# Varying a minibinder against a cupin domain protein

The target was a cupin domain protein.

Target sequence: MIIGHKDDIEFVITQDPSVKGVAMKKIIGAEEGWDDYVMRIVKLEPNGNSFDHKHPWPHINYYIKGKGILTMEGEEFEVKEGGYTFVPAGKQHQWRNESDEVFEFICIVPKEGHQ

Starting binder sequence: GNESEAERKRRRQRLVMRTYEALAADSEENYLRFFQRGVDLYMEYLISGDKRKFRRKFIEHFYREAGSLVGFSDAQVEELVEEYTEIFQFFAMI

In silico complex, binder last:
């Protein structure tokens, strides 16, 4: 049995000058006994964004704090706390935080999406 | 050589910054295209499992796009590739 709190796990950031204000942390995956999927939390600071890209695995998302914009295949969708989205494999997508508060969401992917 | 892990990381990060500054000098879009190709190559590696092909193709891409703009040694390019691999891994997951 695994039990914990998200605030006890540190976010990881990366240093690329073209993408700022995004952090991620793994919560449950293979090390915890969930072999085929990974649950992460993604955080976007105000004016933060993820990279605009596509890949052959889907995202399962539940929004836990604040609000943001999901762009998928050129169409924009407002997403906020309590919402959920499914980004199918192969769909171009990007998350942006245009608000003045932190935007956080759960992101579950198959294991190949977290290697 | 008795460089710490943290010193090595900072040195590798400086190579990324110099690459960015060189490619983005005229337009941010130049760097974004370079970066997007790197992410695409990394995605191919995640699917195929062929890391050697990813490294070869990304090194070719770097030399083609940035080789005349920065004077990196072969050793510096290898370190740059290691740093970009970690960066692409992070962003490929989101």
């Amino acid at each position: 049995m695994i039990i914990g709190h998200k605030d006890d796990i540190e976010f990881v950031i990366t240093q690329d000058p073209s993408v700022k204000g995004v952090a991620m942390k793994k919560i449950i995956g293979a090390e915890e006994g969930w072999d085929d999927y990974v649950m992460r939390i993604v955080k976007l600071e105000p004016n933060g964004n993820s990279f605009d890209h596509k890949h052959p695995w889907p995202h399962i998302n539940y929004y836990i704090k604040g609000k943001g914009i999901l762009t998928m295949e050129g169409e924009e969708f407002e997403v906020k706390e309590g919402g959920y989205t499914f980004v199918p494999a192969g769909k171009q997508h990007q998350w942006r935080n245009e608000s003045d508060e932190v935007f956080e969401f759960i992101c579950i992917v198959p294991k190949e999406g977290h290697q | 050589g008795n460089e710490s892990e943290a010193e090595r990381k900072r040195r590798r990060q400086r190579l990324v910054m110099r690459t960015y500054e060189a490619l983005a000098a005229d337009s941010e879009e130049n760097y974004l295209r370079f970066f997007q190709r790197g992410v695409d190559l990394y995605m191919e590696y995640l699917i195929s499992g062929d890391k050697r092909k990813f490294r070869r193709k990304f090194i070719e891409h770097f030399y083609r796009e940035a080789g005349s703009l920065v004077g990196f040694s072969d050793a510096q390019v290898e370190e740059l590739v290691e740093e970009y691999t970690e960066i692409f891994q992070f962003f490929a997951m989101i």

All structures and binding effects described here were computed, not measured.

## Round 1: M17R+M93R

M17R+M93R appeared inconsequential for predicted binding. The binder's Arg17, in helix 1, only grazed target Pro17, against which methionine had packed. In helix 4, Arg93 kept methionine's contacts with target Met24, Arg40 and His114 and added a hydrogen bond to the Gln115 backbone. The mutations may have offset each other or simply mattered little, and neither was kept.

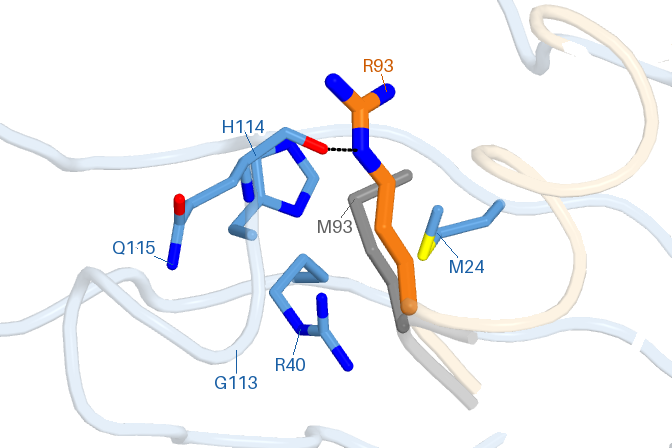
M93R beside target Met24, Arg40, His114 and Gln115, with the old side chain gray, the new one orange and target residues blue. These views use one predicted model apiece and draw its polar contacts as dashes; the description keeps to bonds found in a majority of the models.

## Round 2: Q89N

With Q89N in place, the binder was predicted to match the starting design. This helix 4 position traded packing against target Gln115 for a hydrogen bond to its backbone, apparently an even exchange. Gln89 stayed.

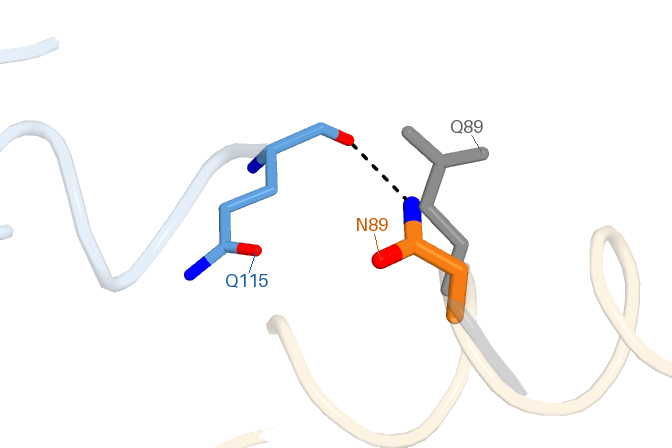
Q89N beside target Gln115.

## Round 3: M93A

Binding was modelled for M93A, which neither helped nor hurt and was set aside. Alanine lost the contact with target His114 but retained packing on Met24 and the backbone hydrogen bond to Arg40. A long side chain therefore seemed dispensable here.

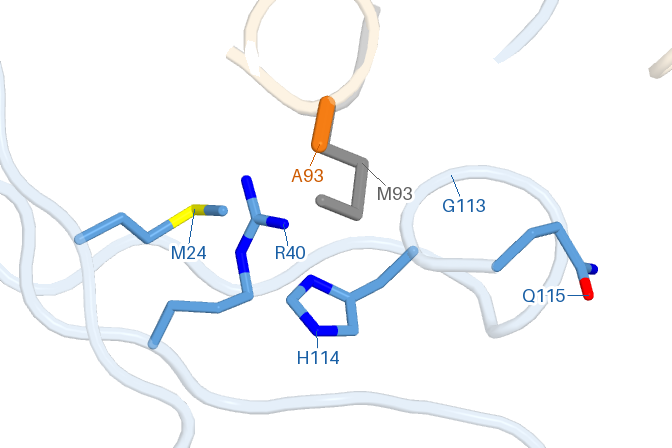
M93A beside target Met24, Arg40 and His114.

## Round 4: F91K

The F91K variant was predicted to lose affinity and was dropped. Phe91, in helix 4, had nestled among target Thr14, Val19, Val22 and Phe51. The variant could not be placed reliably, but burying a charge among these mostly nonpolar residues was a likely cost.

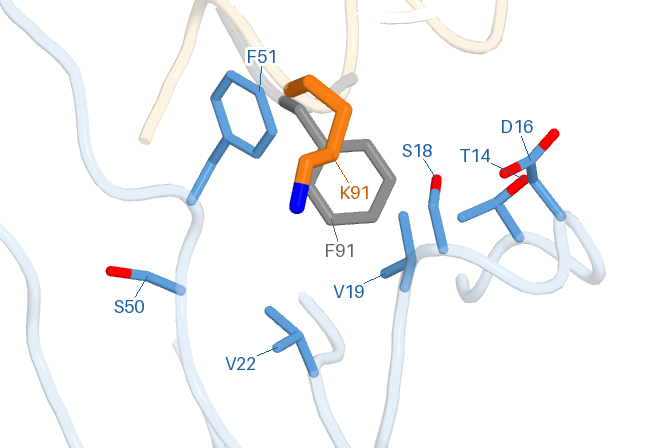
F91K beside target Thr14, Val19, Val22 and Phe51.

## Round 5: Y31V

After Y31V, the binder showed a loss in computed affinity, so Tyr31 stayed. This helix 2 residue had hydrogen-bonded to target Asp16 and packed against Asp16 and Ser18. The variant's binding geometry was uncertain, though valine lacks both the reach and the hydroxyl to reproduce those contacts.

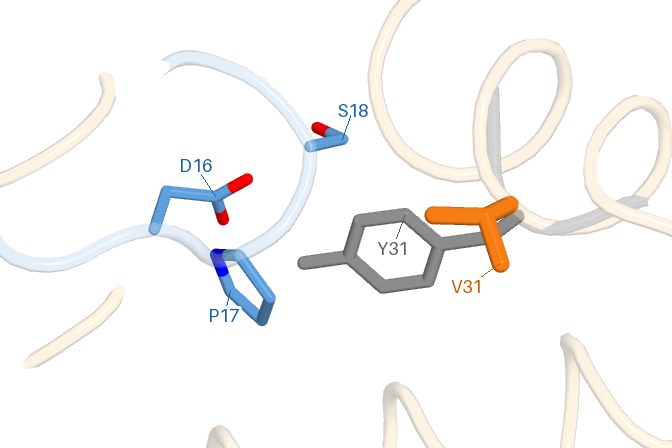
Y31V laid onto the earlier design's pose, beside target Asp16, Pro17 and Ser18.

## Round 6: A92L+I94A

A92L+I94A appeared detrimental to predicted binding and was discarded. Ala92, in helix 4, had lightly brushed target His53, His55 and Trp57. The binder's terminal Ile94 had packed against target Met24 and Trp95 while its backbone hydrogen-bonded to His59 and His93. No dependable complex emerged, leaving crowding by leucine and lost isoleucine packing both plausible.

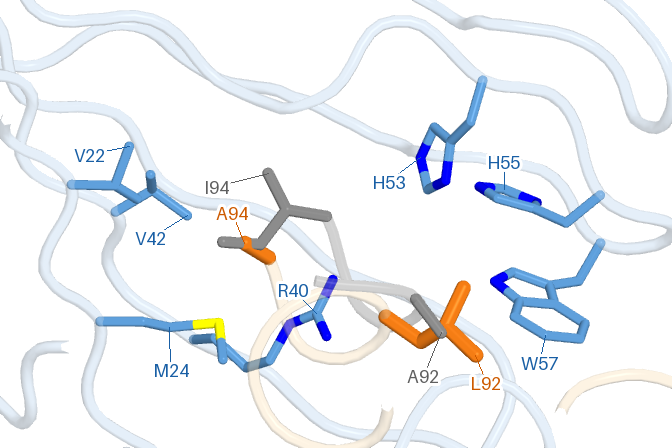
A92L+I94A beside target Met24, His53, His55 and Trp57.

## Round 7: Y20K+E28D

With Y20K+E28D in place, the binder was predicted to underperform the starting design, which was retained. Tyr20, in helix 1, had rested on target Pro17, whereas Glu28, in helix 2, had scarcely reached target Ser18. Losing the ring against proline seemed the likelier cause, but the mutations were not separated and the new contacts were unresolved.

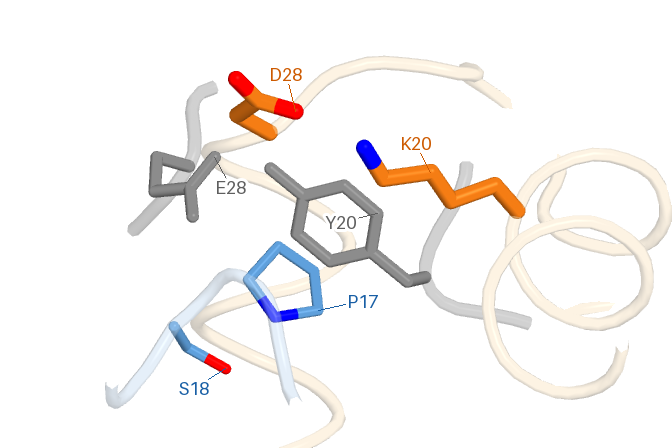
Y20K+E28D beside target Pro17 and Ser18.

## Round 8: Q36L

Binding was modelled for Q36L, which hurt it severely. Gln36, in helix 2, had lain against target Phe51, and it was kept. Leucine might seem a natural partner for an aromatic ring, yet the variant had no trustworthy placement. The contacts did not explain so large a loss.

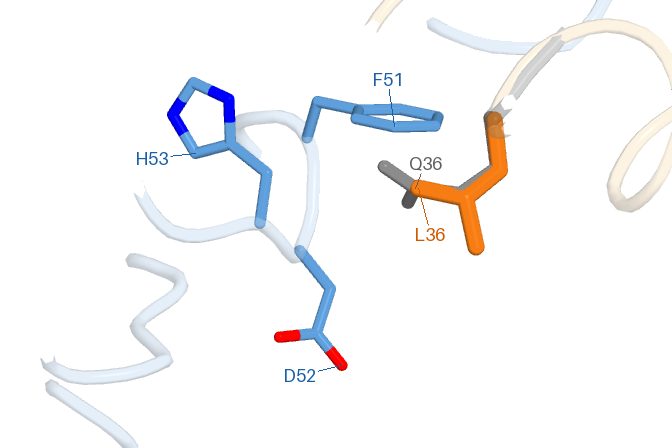
Q36L laid onto the earlier design's pose, beside target Phe51, Asp52 and His53.

## Round 9: Q89R

The Q89R variant was predicted to gain affinity and became the best design so far. Arginine both packed against target Gln115 and hydrogen-bonded to its backbone, whereas glutamine and asparagine had each done only one. Its long chain, tipped with hydrogen-bond donors, probably allowed the combination. Binder Leu32 and Ile87 also gained contacts with target Ser18 and Thr14, respectively.

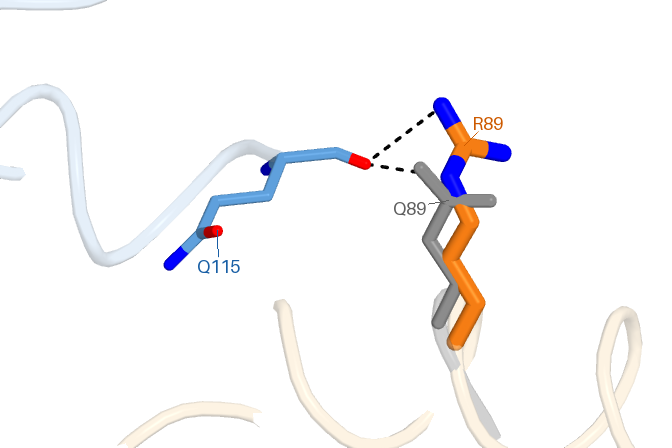
Q89R beside target Gln115.

## Round 10: Y20V

After Y20V, computed affinity fell relative to the Q89R design, so Tyr20 remained. Valine still touched target Pro17, but binder Met17 lost that same partner, and binder Leu46 lost target Gln115. A larger side chain may have helped seat the binder.

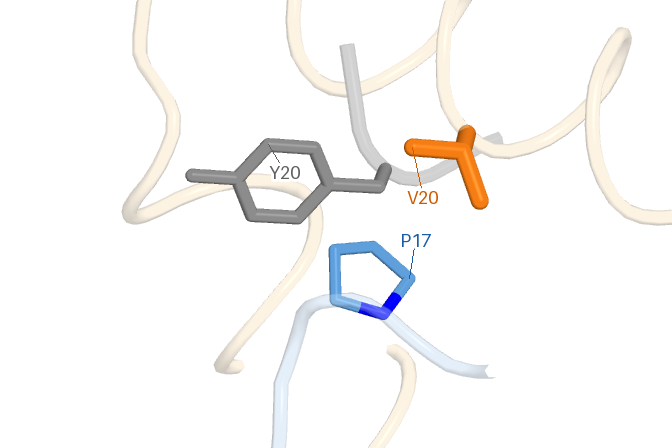
Y20V beside target Pro17.

## Round 11: V39F

V39F appeared to leave predicted binding unchanged and was not adopted. At this helix 2 position, phenylalanine preserved valine's packing on target Phe51 and also reached His53. There seemed to be room for a ring, but the extra contact brought no evident benefit.

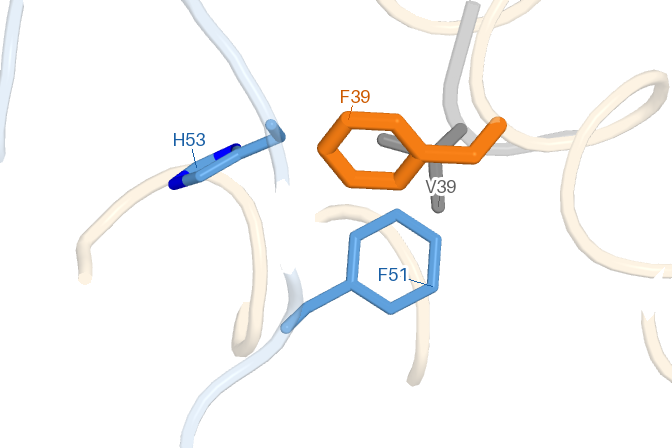
V39F beside target Phe51 and His53.

## Round 12: V39D+I47M

With V39D+I47M in place, the binder was predicted to fall far below the best design so far, and both mutations were dropped. In helix 2, Val39 had contacted target Phe51, and Ile47 target Pro56. A carboxylate against Phe51 was a plausible penalty, although neither mutation was tried alone and the variant's position remained uncertain.

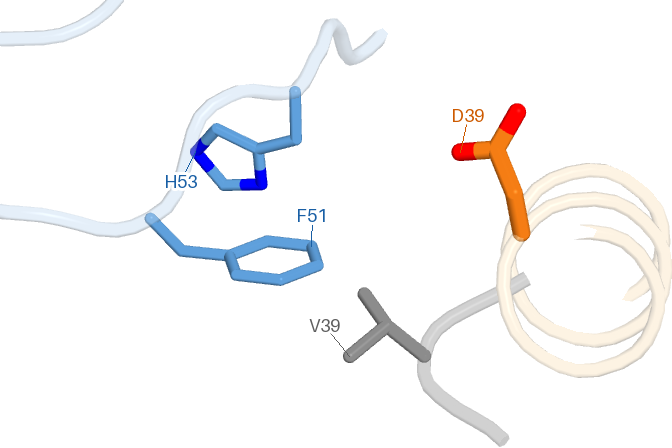
V39D laid onto the earlier design's pose, beside target Phe51 and His53.

## Round 13: Y31Q

Binding was modelled for Y31Q, which weakened it and was rejected. Glutamine hydrogen-bonded to target Ser18 but gave up tyrosine's packing and its bond to Asp16. Together with Y31V, this suggested that neither a small nonpolar side chain nor a flexible polar one could replace the hydroxyl-bearing ring.

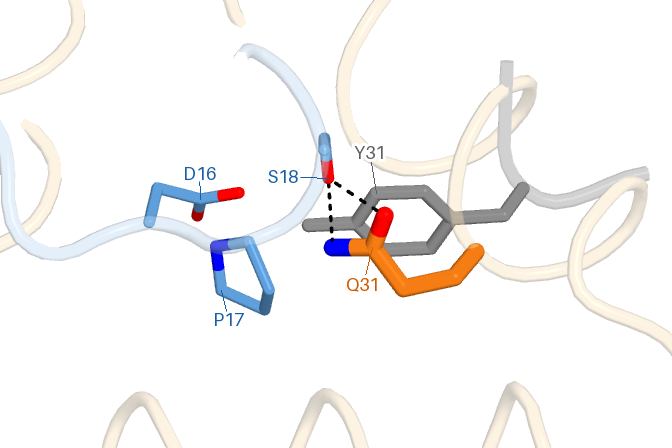
Y31Q beside target Asp16, Pro17 and Ser18.

## Round 14: F35M

The F35M variant was predicted to gain greatly in affinity, and the mutation joined Q89R in the best design so far. Met35, in helix 2, kept the contact with target Phe51 but no longer touched Asp16. Binder Phe91 gained target Asp16 and Phe51 while losing Val22, and binder Tyr31 gained target Pro17. Flexible methionine may have let its neighbours settle better than the rigid ring had.

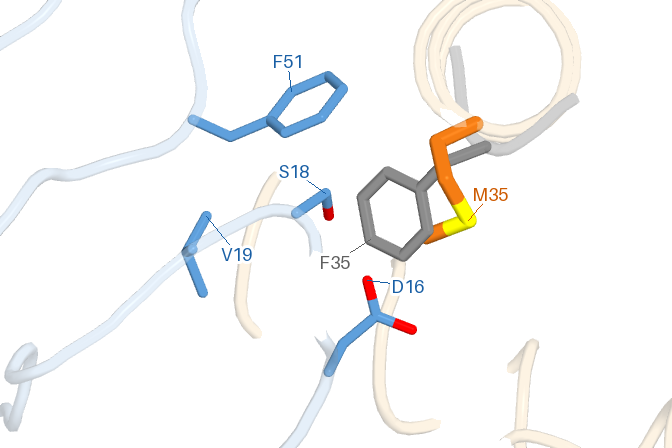
F35M beside target Asp16, Ser18, Val19 and Phe51.

## Round 15: L46I+I47E

After L46I+I47E, computed affinity was level with the best design so far, which stayed unchanged. In helix 2, Ile46 held on to target Trp57 but lost Gln115, while Glu47 still packed against target Pro56. Glutamate's methylene groups perhaps supplied that contact while its charge stayed in water.

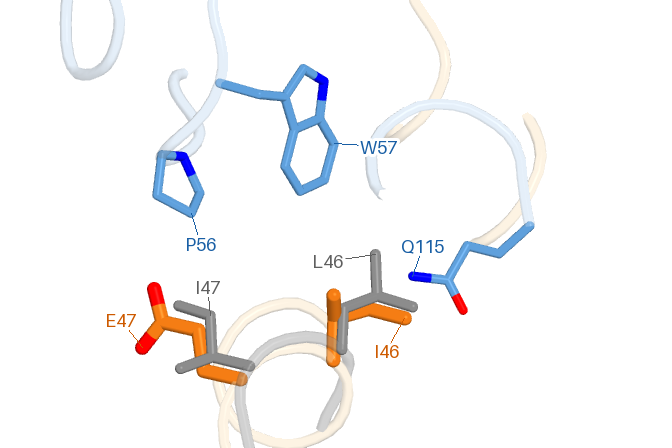
L46I+I47E beside target Pro56, Trp57 and Gln115.

## Round 16: Y31N+L46H

Y31N+L46H appeared highly detrimental to predicted binding and was discarded. Asn31 replaced tyrosine's packing and bond to target Asp16 with a bond to Ser18. His46 kept leucine's partners and added a hydrogen bond to the target's Glu112 backbone. Earlier rounds pointed to the loss of binder Tyr31, though histidine could have contributed.

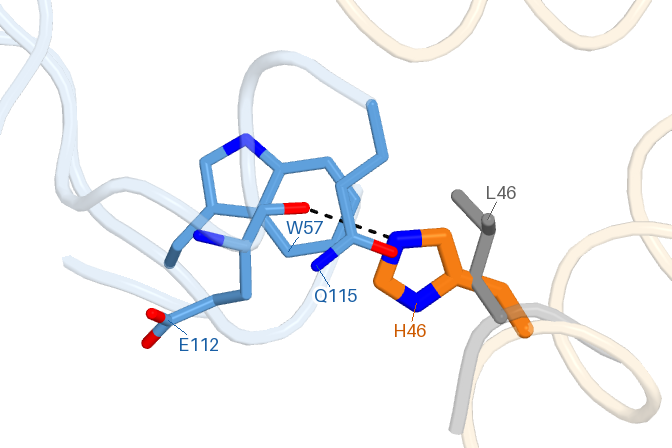
L46H beside target Trp57, Glu112 and Gln115.

## Round 17: F91I+M93L

With F91I+M93L in place, the binder was predicted to outperform the best design so far, and both mutations were carried forward. Ile91 retained target Val19 and Phe51 but left the polar Thr14 and Asp16, while Leu93 preserved methionine's contacts. The branched side chains may have fitted better, but the contacts alone did not explain the gain, and neither mutation could be credited separately.

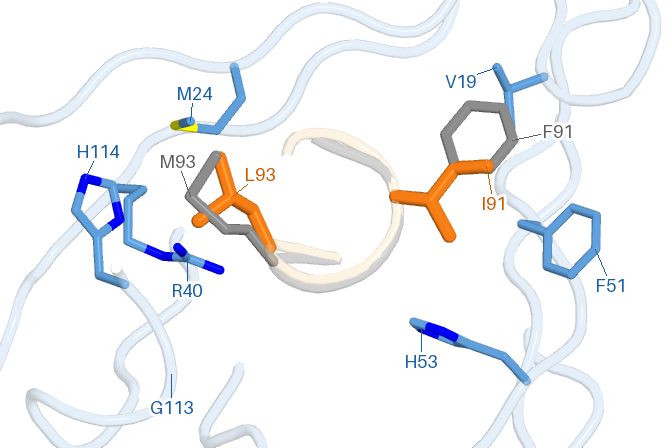
F91I+M93L beside target Val19, Met24, Arg40, Phe51 and His114.

## Round 18: M35T+I87Y

Binding was modelled for M35T+I87Y, which hurt it, so neither mutation was kept. Thr35 still met target Phe51, and Tyr87, in helix 4, added target Gln15 to isoleucine's contact with Asp16. Smaller, more polar threonine may have covered Phe51 less well, or tyrosine may have been too bulky.

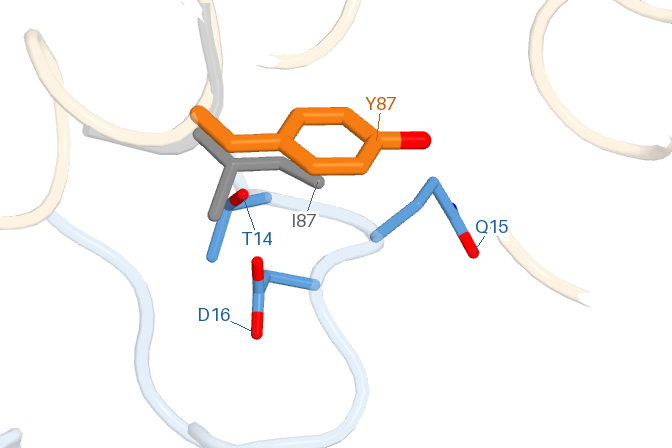
I87Y beside target Thr14, Gln15 and Asp16.

## Round 19: Y20F

The Y20F variant was predicted to keep the affinity of the best design so far and was not adopted. Phenylalanine packed against target Pro17 as tyrosine had. Given the losses with valine and the lysine-containing pair, the ring seemed to matter more than the hydroxyl.

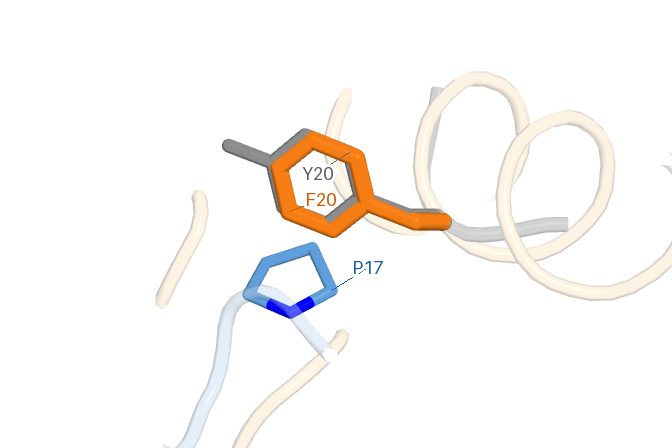
Y20F beside target Pro17.

## The best design and what the predictions favor

The best design overall carried F35M+Q89R+F91I+M93L and was predicted to bind far better than the start, through a confidently modelled interface.

Final sequence: GNESEAERKRRRQRLVMRTYEALAADSEENYLRFMQRGVDLYMEYLISGDKRKFRRKFIEHFYREAGSLVGFSDAQVEELVEEYTEIFRFIALI

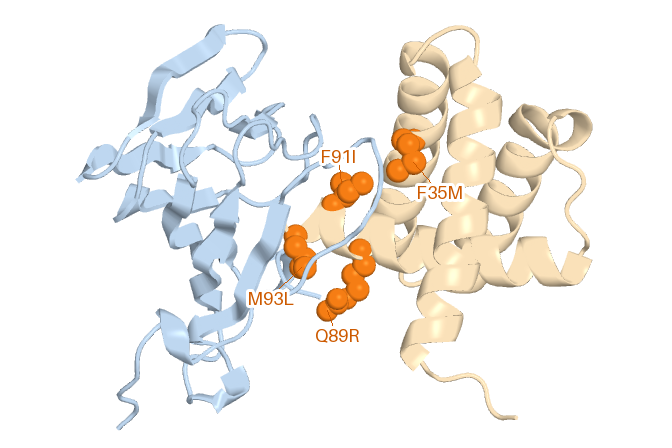
The final complex, with the target pale blue, the binder pale orange and the side chains that differ from the start as orange spheres.

Along the target's Asp16 to Ser18 loop, the predictions favor an aromatic ring at binder position 20 and tyrosine at 31. Around target Phe51, they favor nonpolar binder side chains: methionine at 35, valine or phenylalanine at 39, and isoleucine at 91, which was tried only alongside leucine at 93. Arginine suits binder position 89, where it reaches the target's Gln115 backbone.

The binder's tail contributes backbone hydrogen bonds to target Arg40, His59 and His93, with Ile94 resting on target Trp95. Binder positions 47 and 93 appear tolerant of varied side chains. Binder Phe90 packs broadly around target Ile13 and Val22, and binder Met43 against target His55 and Trp57, but neither was varied.

The predictions argue against replacing the binder's Tyr31, removing the ring at 20, or placing leucine at 36 or lysine at 91. Aspartate at 39, A92L+I94A and M35T+I87Y also look unfavorable, though that evidence comes only from paired mutations.